The target is 2-oxo-4-hydroxy-4-carboxy-5-ureidoimidazoline decarboxylase from Autobranchia, a group of bivalves. Its binding site is a largely helical surface with adjoining loops, and the binder is a 74-residue miniprotein with two helices. Every structure and binding outcome here is computed rather than measured.

Target sequence: MSGKTLLAIHDVNSMTFEQFTTVFGNVVEHCSLCAAAVWQHRPFTDVDHIHQLICDVLDNFPNDAKQGVLCLHPDLAGSVAGLTSESQNEQKAAGIDSLTQDERAKMQERNTSYREKFGFPFVICARKNKTQAILDGLKLRLQNNIEEEVRNGVEQVKEIALLRLFSIVEH

Starting binder, the first lead: MADEFESGLIELFKKRLKADKDKELQKLKGELRVLEAFLSILTGDSEEIKKLREAIKEEIKEAKEKIKELEENQ

Folding the sequences together gives this model.
Amino acid sequence: MSGKTLLAIHDVNSMTFEQFTTVFGNVVEHCSLCAAAVWQHRPFTDVDHIHQLICDVLDNFPNDAKQGVLCLHPDLAGSVAGLTSESQNEQKAAGIDSLTQDERAKMQERNTSYREKFGFPFVICARKNKTQAILDGLKLRLQNNIEEEVRNGVEQVKEIALLRLFSIVEH
Amino acid sequence: MADEFESGLIELFKKRLKADKDKELQKLKGELRVLEAFLSILTGDSEEIKKLREAIKEEIKEAKEKIKELEENQ
Repeated sequence: MSGKTLLAIHDVNSMTFEQFTTVFGNVVEHCSLCAAAVWQHRPFTDVDHIHQLICDVLDNFPNDAKQGVLCLHPDLAGSVAGLTSESQNEQKAAGIDSLTQDERAKMQERNTSYREKFGFPFVICARKNKTQAILDGLKLRLQNNIEEEVRNGVEQVKEIALLRLFSIVEH
Repeated sequence: MADEFESGLIELFKKRLKADKDKELQKLKGELRVLEAFLSILTGDSEEIKKLREAIKEEIKEAKEKIKELEENQ
């Protein structure tokens, strides 16, 4: 354990804009503006309130912006260079850093196919899934249409955001 | 000269290079769409939001320029 202390909601509510956007800036991957938008709605009642505001922002985006949020996410089993610490820890928890050569190649090939078909990366909450479930999910989701995959991807972004919030704020 | 082995190696290299560029372009276009969506949402009067809006406008300009650069003749 790193020994990191979770923030009480009153500590969050006392933050300046700069503190809040720094701490919550990667709750949605590479989308620090989401933190800026949410900060405007302080004070927050609890971490679930923060999460609901994030979900509201995402749900109200036009379809091309939803796809844009998905595009900010890294490929699973891709290059480690440039991964945020959150993404790196999440992929490690799913076992991505321990993939066999064959598993990595298969995941990379399916990632490429997914991006070619939909125009955005495959997004799945790695903390909630093991390697085989991720590979199976990618194969299944490749069969969906683009509307389904925008919806599925955004739901995964919301799930990732909740788990990231739980690593920051008492719940 | 029909040296297909060397031509095949060059084609594999070009395919990899194109795939990397396509992923970067996809990311930049996504960033642009997200920036535009936030510009419509962040409408408050605070000094923080005003400064942020100006930063977003600059990022949009830069993203459009980089997208154009990556798309030209490639």

## Mutant 1: K27L+F38L+E48V

Problem: The binder's Phe38 nestles among the target's Cys31, Leu33, Cys34, Ala37, Val57 and Phe61. Binder Glu48 rests on target Phe17, and binder Lys27 grazes target Cys71. Does K27L+F38L+E48V affect binding?

Solution: It seems to: predicted binding weakens sharply. No reliable pose emerges, so the new contacts are unknown. Shrinking Phe38 or Glu48 could cost packing, but the edits cannot be judged separately here.

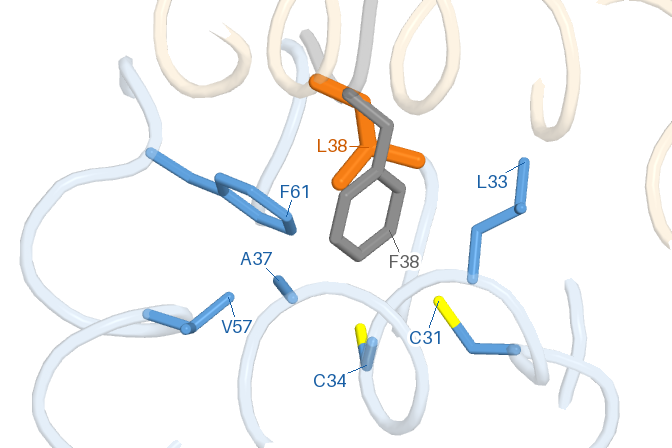
F38L beside target Cys31, Leu33, Cys34, Ala37, Val57 and Phe61, with the old side chain gray, the new one orange and target residues blue. Only one of the repeated predictions is pictured each time, with dashes for its possible hydrogen bonds; the text counts only contacts that most of the models share.

## Mutant 2: E48S

Problem: Binder Glu48, on the second helix, lies against target Phe17. Does E48S alone hurt or help?

Solution: It hurts badly, by prediction. Ser48 finds no lasting contact, and the pose shifts. Binder Ala37 picks up target Pro62, but binder Phe38, Leu42 and Ile49 lose target Cys31, Ala37 and Gln40, respectively. Glutamate's longer side chain probably helps seat the binder by leaning on the aromatic ring.

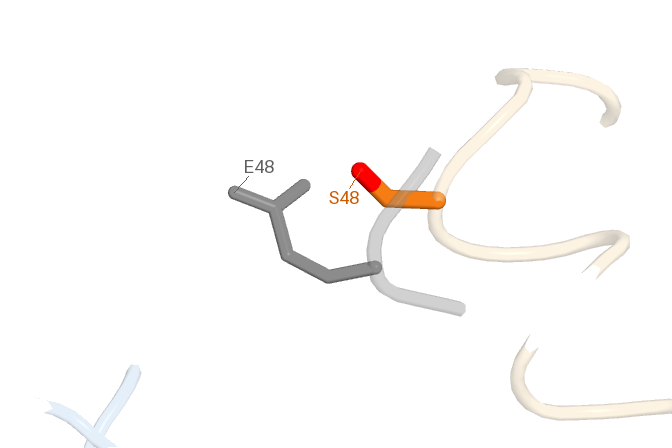
E48S, with the old binder laid onto the new pose and no target residue near enough to draw.

## Mutant 3: Q26K+K27Y+F38Y

Problem: Binder Gln26 touches target Cys71 and Gly119 and hydrogen-bonds to Arg115 and the Gly119 backbone. Binder Lys27 skims target Cys71, and binder Phe38 fills the hydrophobic patch around target Leu33 and Phe61. Does Q26K+K27Y+F38Y bind better?

Solution: No, predicted binding stays about the same. Lys26 keeps only the Gly119 hydrogen bond, and Tyr27 has no steady partner. Tyr38 packs against target Leu33, Cys34 and Phe61 and hydrogen-bonds to the Cys34 backbone.

Elsewhere, binder Lys23 loses target Asp75 and Arg115, and binder Glu31 loses target Leu72. The backbones of binder Ile41 and Thr43 gain hydrogen bonds to target Gln40, and binder Ser46 meets target Trp39. Gains and losses may cancel.

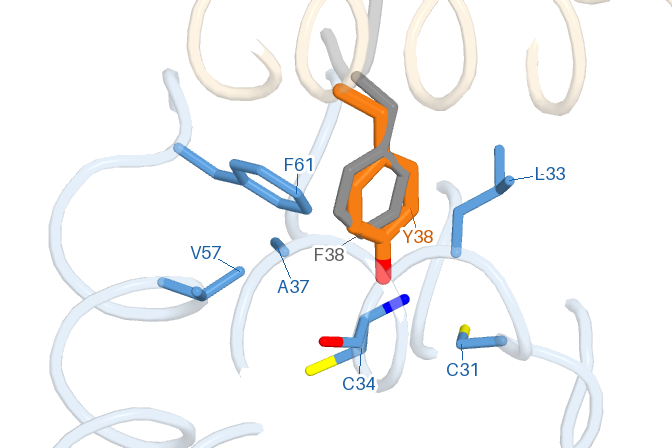
F38Y among target Cys31, Leu33, Cys34, Ala37, Val57 and Phe61.

## Mutant 4: I49Y

Problem: Binder Ile49, on the second helix, touches target Gln40. Say we engineer in I49Y: gain, loss or no real change?

Solution: A predicted gain. Tyr49 packs against target Ala36 and Gln40 and hydrogen-bonds to the backbones of Ala36 and Ala37. Its ring likely covers more of the target helix, while its hydroxyl makes bonds that isoleucine cannot. This mutant becomes the current lead.

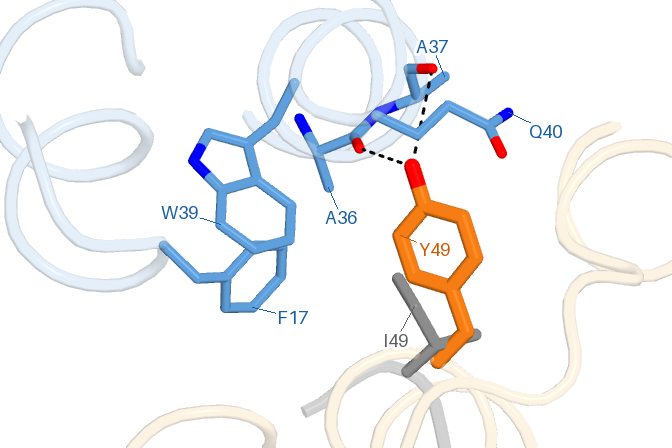
I49Y beside target Phe17, Ala36, Ala37, Trp39 and Gln40.

## Mutant 5: A2T

Problem: Ala2, at the start of the binder's first helix, has no steady target contact. Where does A2T stand relative to the current lead?

Solution: About level in predicted binding. Thr2 also stays off the target, which probably explains the tie. Binder Tyr49 trades its packing against target Ala36 for a hydrogen bond to the Gln40 backbone.

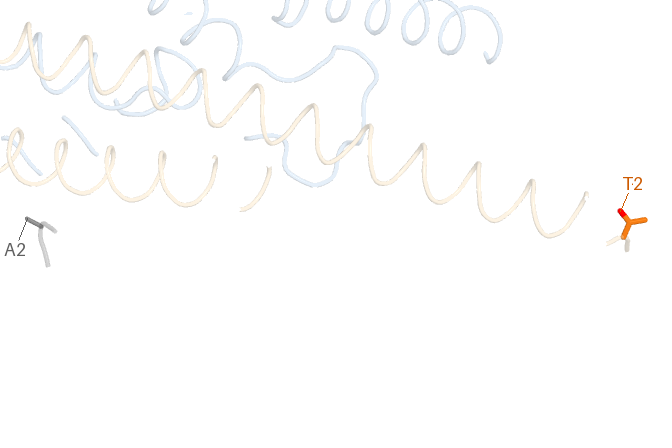
A2T, with the old binder overlaid on the new pose and no target residue within drawing range.

## Mutant 6: L12V

Problem: Binder Leu12, in the first helix, has no regular partner on the target. With L12V, does binding drop?

Solution: No, it is predicted to hold steady. Val12 makes no lasting contact either. Valine suits helices less well than leucine, but any such cost does not show here.

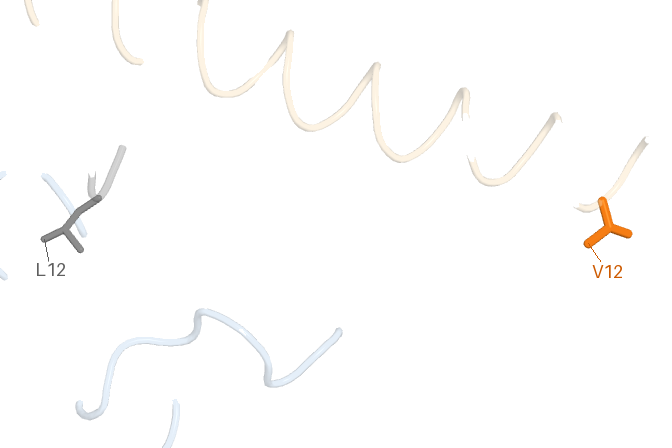
L12V, with the old binder superimposed on the new pose and no target residue close enough to show.

## Mutant 7: L9A+R16K+L35I

Problem: In the binder's first helix, Leu9 and Arg16 stay clear of the target, while Leu35 brushes target Leu33. Does L9A+R16K+L35I affect binding?

Solution: It doesn't appear to, in the prediction. Ala9 and Lys16 remain uninvolved, and Ile35 packs more fully against target Leu33. Exchanging similar hydrophobic side chains there may simply change too little.

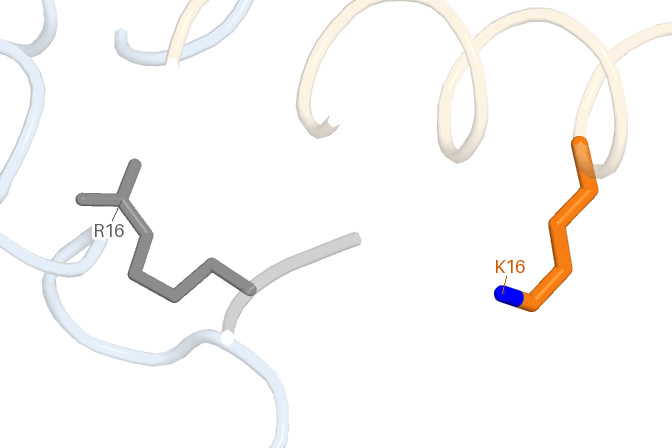
R16K, with the old binder laid onto the new pose and no target residue near enough to draw.

## Mutant 8: A37D

Problem: Binder Ala37, in the first helix, sits against target Phe61. Does A37D hurt or help?

Solution: It hurts, with a large predicted loss. Asp37 presses against target Phe61, Pro62 and Ala65, all nonpolar. A carboxylate there probably gives up water without finding a compensating partner, so touching more residues brings no benefit. Binder Lys23 also moves away from the like charge of target Arg115.

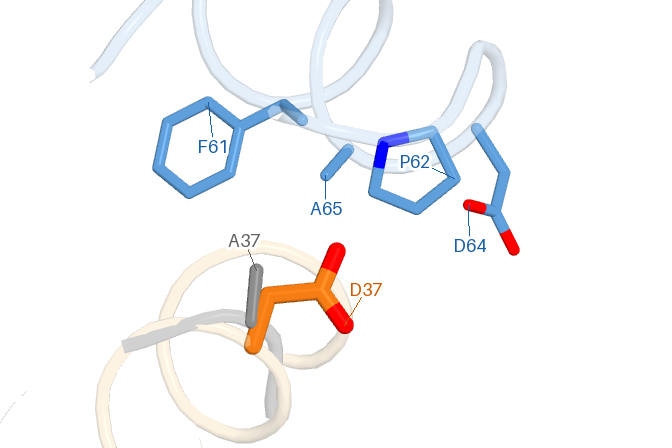
A37D beside target Phe61, Pro62, Asp64 and Ala65.

## Mutant 9: R33K+V34L+F38D

Problem: Binder Arg33 forms a salt bridge with target Asp64, binder Val34 rests on target Gly68 and Val69, and binder Phe38 occupies the hydrophobic patch. Does R33K+V34L+F38D bind better?

Solution: No, it is predicted to bind far worse. Lys33 touches Asp64 without the salt bridge, Leu34 meets target Phe61 and Val69, and Asp38 retains only target Leu33. Binder Lys27 gains target Leu72. Putting a small charged group where an aromatic ring was is the likeliest cause, though no mutant isolates it.

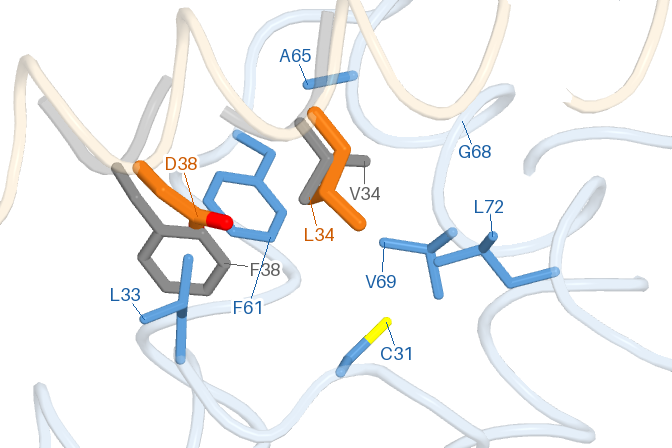
V34L and F38D with target Cys31, Leu33, Phe61, Ala65, Gly68, Val69 and Leu72.

## Mutant 10: E48S

Problem: In the current lead, which carries Tyr49, binder Glu48 lies against target Phe17 and Trp39. Say we make E48S in this setting: gain, loss or no real change?

Solution: A large predicted loss, with no trustworthy pose from which to read contacts. Tyr49 does not rescue the edit. Serine and valine are both shorter than glutamate, so reach toward the target's aromatic rings may be what matters, although charge could also contribute.

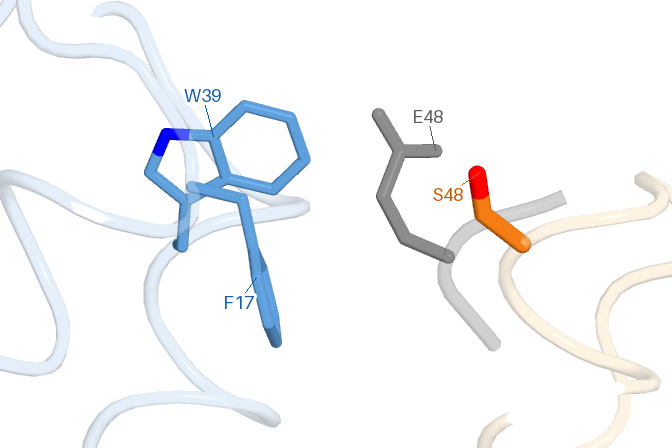
E48S beside target Phe17 and Trp39.

## Mutant 11: L9Q+R33I+T43L

Problem: Binder Arg33 lies against target Asp64 and pairs with its charge. Binder Leu9, in the first helix, and Thr43, in the loop, have no steady target contacts. Where does L9Q+R33I+T43L stand relative to the current lead?

Solution: Ahead in predicted binding. Ile33 gives up the salt bridge and packs against target Asp64 and Ala65, while Gln9 and Leu43 stay off the target. Nonpolar packing may be worth more here than an ion pair competing with water, but no edit can take the credit alone. All three join Tyr49 in the current lead.

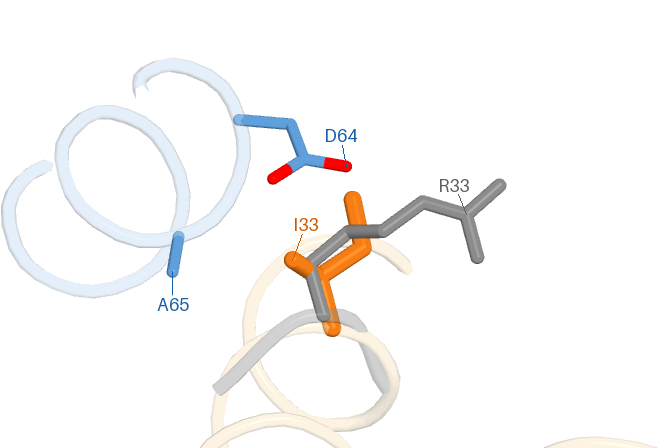
R33I against target Asp64 and Ala65.

## Mutant 12: K14E

Problem: Binder Lys14, in the first helix, makes no lasting contact with the target. With K14E, does binding drop?

Solution: No, predicted binding holds steady. Glu14 has no target partner either, so the reversed charge is probably too remote to matter.

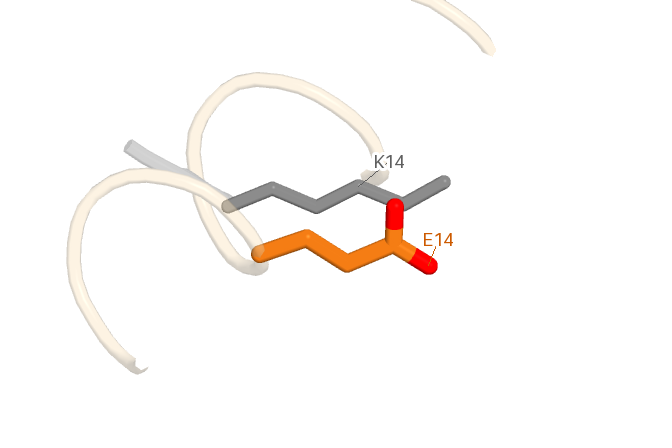
K14E, with no target residue close enough to show.

## Mutant 13: L42A

Problem: Leu42, in the binder's loop, rests on target Ala37. Does L42A affect binding?

Solution: Apparently not: the prediction is about the same. Ala42 only grazes target Gln40, and binder Phe38 loses target Ala37. However, binder Leu43 moves onto that alanine, the backbone of binder Gly44 hydrogen-bonds to target Gln40, and binder Tyr49 gains target Trp39. The loop seems able to rearrange and compensate.

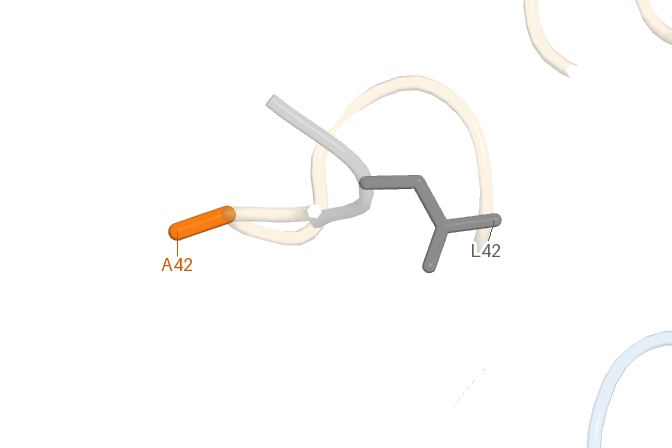
L42A, with the old binder overlaid on the new pose and no target residue within drawing range.

## Mutant 14: S7G

Problem: Binder Ser7, early in the first helix, has no steady hold on the target. Does S7G hurt or help?

Solution: Neither, by prediction. Gly7 also stays clear of the target. Glycine can loosen a helix, but this spot may be too far from the interface for that to register.

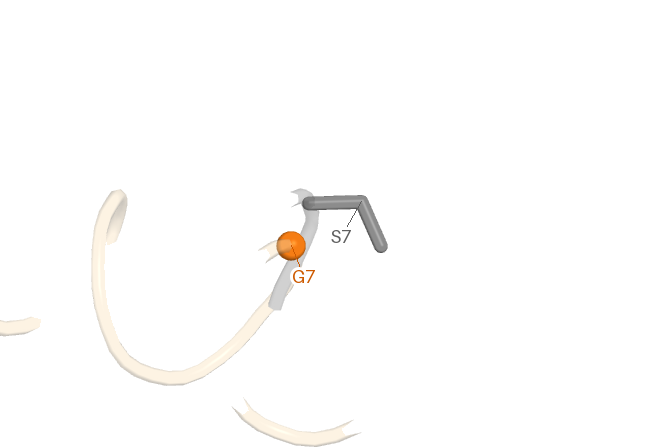
S7G, with no target residue near enough to draw.

## Mutant 15: K23L+Q26L+K27L

Problem: Binder Lys23 forms a salt bridge with target Asp75 and leans on Arg115. Binder Gln26 hydrogen-bonds to target Arg115 and the backbone of Gly119, against which it also packs. Binder Lys27 skims target Cys71 and Leu72. Does K23L+Q26L+K27L bind better?

Solution: No, predicted binding is far worse. Leu23 loses steady contact, Leu26 merely brushes Gly119, and Leu27 grazes Cys71. Leucine side chains offer neither charge nor hydrogen bonds, so together they probably leave this polar edge unanchored.

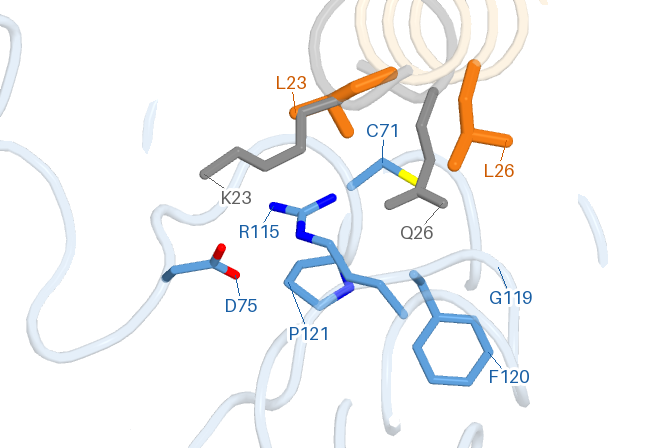
Q26L and K23L with target Cys71, Asp75, Arg115, Gly119, Phe120 and Pro121.

## Mutant 16: K23Y

Problem: Binder Lys23 pairs with target Asp75 and lies along Arg115. Say we engineer in K23Y alone: gain, loss or no real change?

Solution: A predicted loss. Tyr23 still packs against Arg115 but cannot form the salt bridge. That fits the leucine result and suggests the positive charge is useful, although mutant 3 loses the same bridge at no net cost while gaining contacts elsewhere.

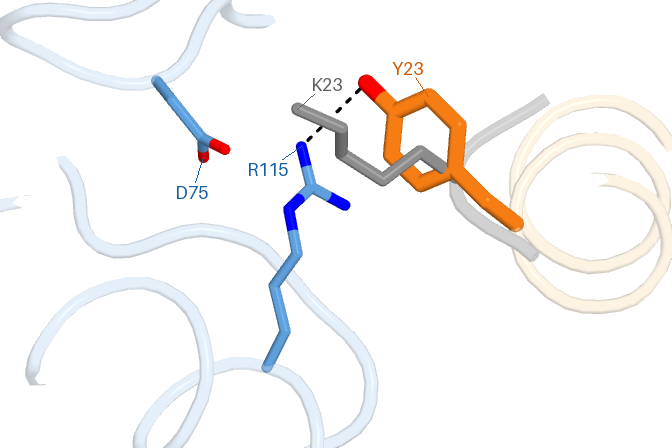
K23Y beside target Asp75 and Arg115.

## What this target wants

The best design is mutant 11, which carries L9Q+R33I+T43L+I49Y. It is predicted to bind better than the start, with a confidently modelled interface.

Final binder: MADEFESGQIELFKKRLKADKDKELQKLKGELIVLEAFLSILLGDSEEYKKLREAIKEEIKEAKEKIKELEENQ

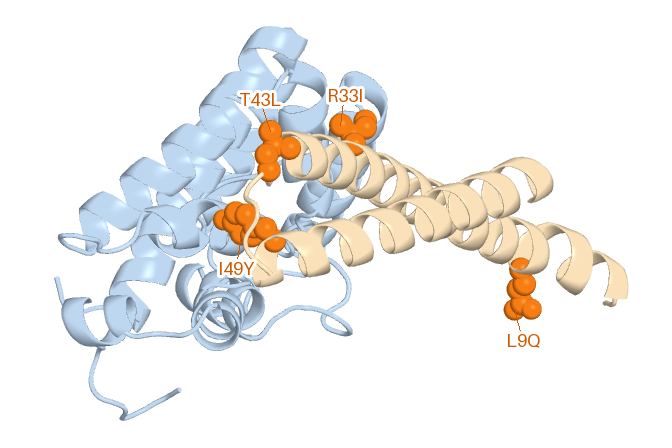
The whole final complex, with the target pale blue, the binder pale orange and side chains that differ from the start as orange spheres.

The predictions favor a nonpolar center. Binder position 38 appears to want an aromatic ring for the patch around target Leu33 and Phe61, with tyrosine tolerated in one combination. Around it, small binder Ala37 meets target Phe61, Val34 covers target Gly68 and Val69, Glu31 leans on target Leu72, and Leu52 and Ile56 flank target Leu33. Isoleucine suits binder position 33, though it is tested only alongside other edits.

On one side, the predictions favor a long Glu48 against target Phe17 and Trp39, and Tyr49 to combine packing with a hydrogen bond to the target's Ala36 backbone. On the other, they favor polar partners: Lys23 for target Asp75, and a hydrogen-bond donor such as Gln26 for the target's Gly119 backbone.

They argue against shortening binder position 48, placing aspartate at 37 or probably 38, and making the polar edge hydrophobic. The edits tried at binder positions 2, 7, 12, 14 and 42 leave predicted binding essentially unchanged.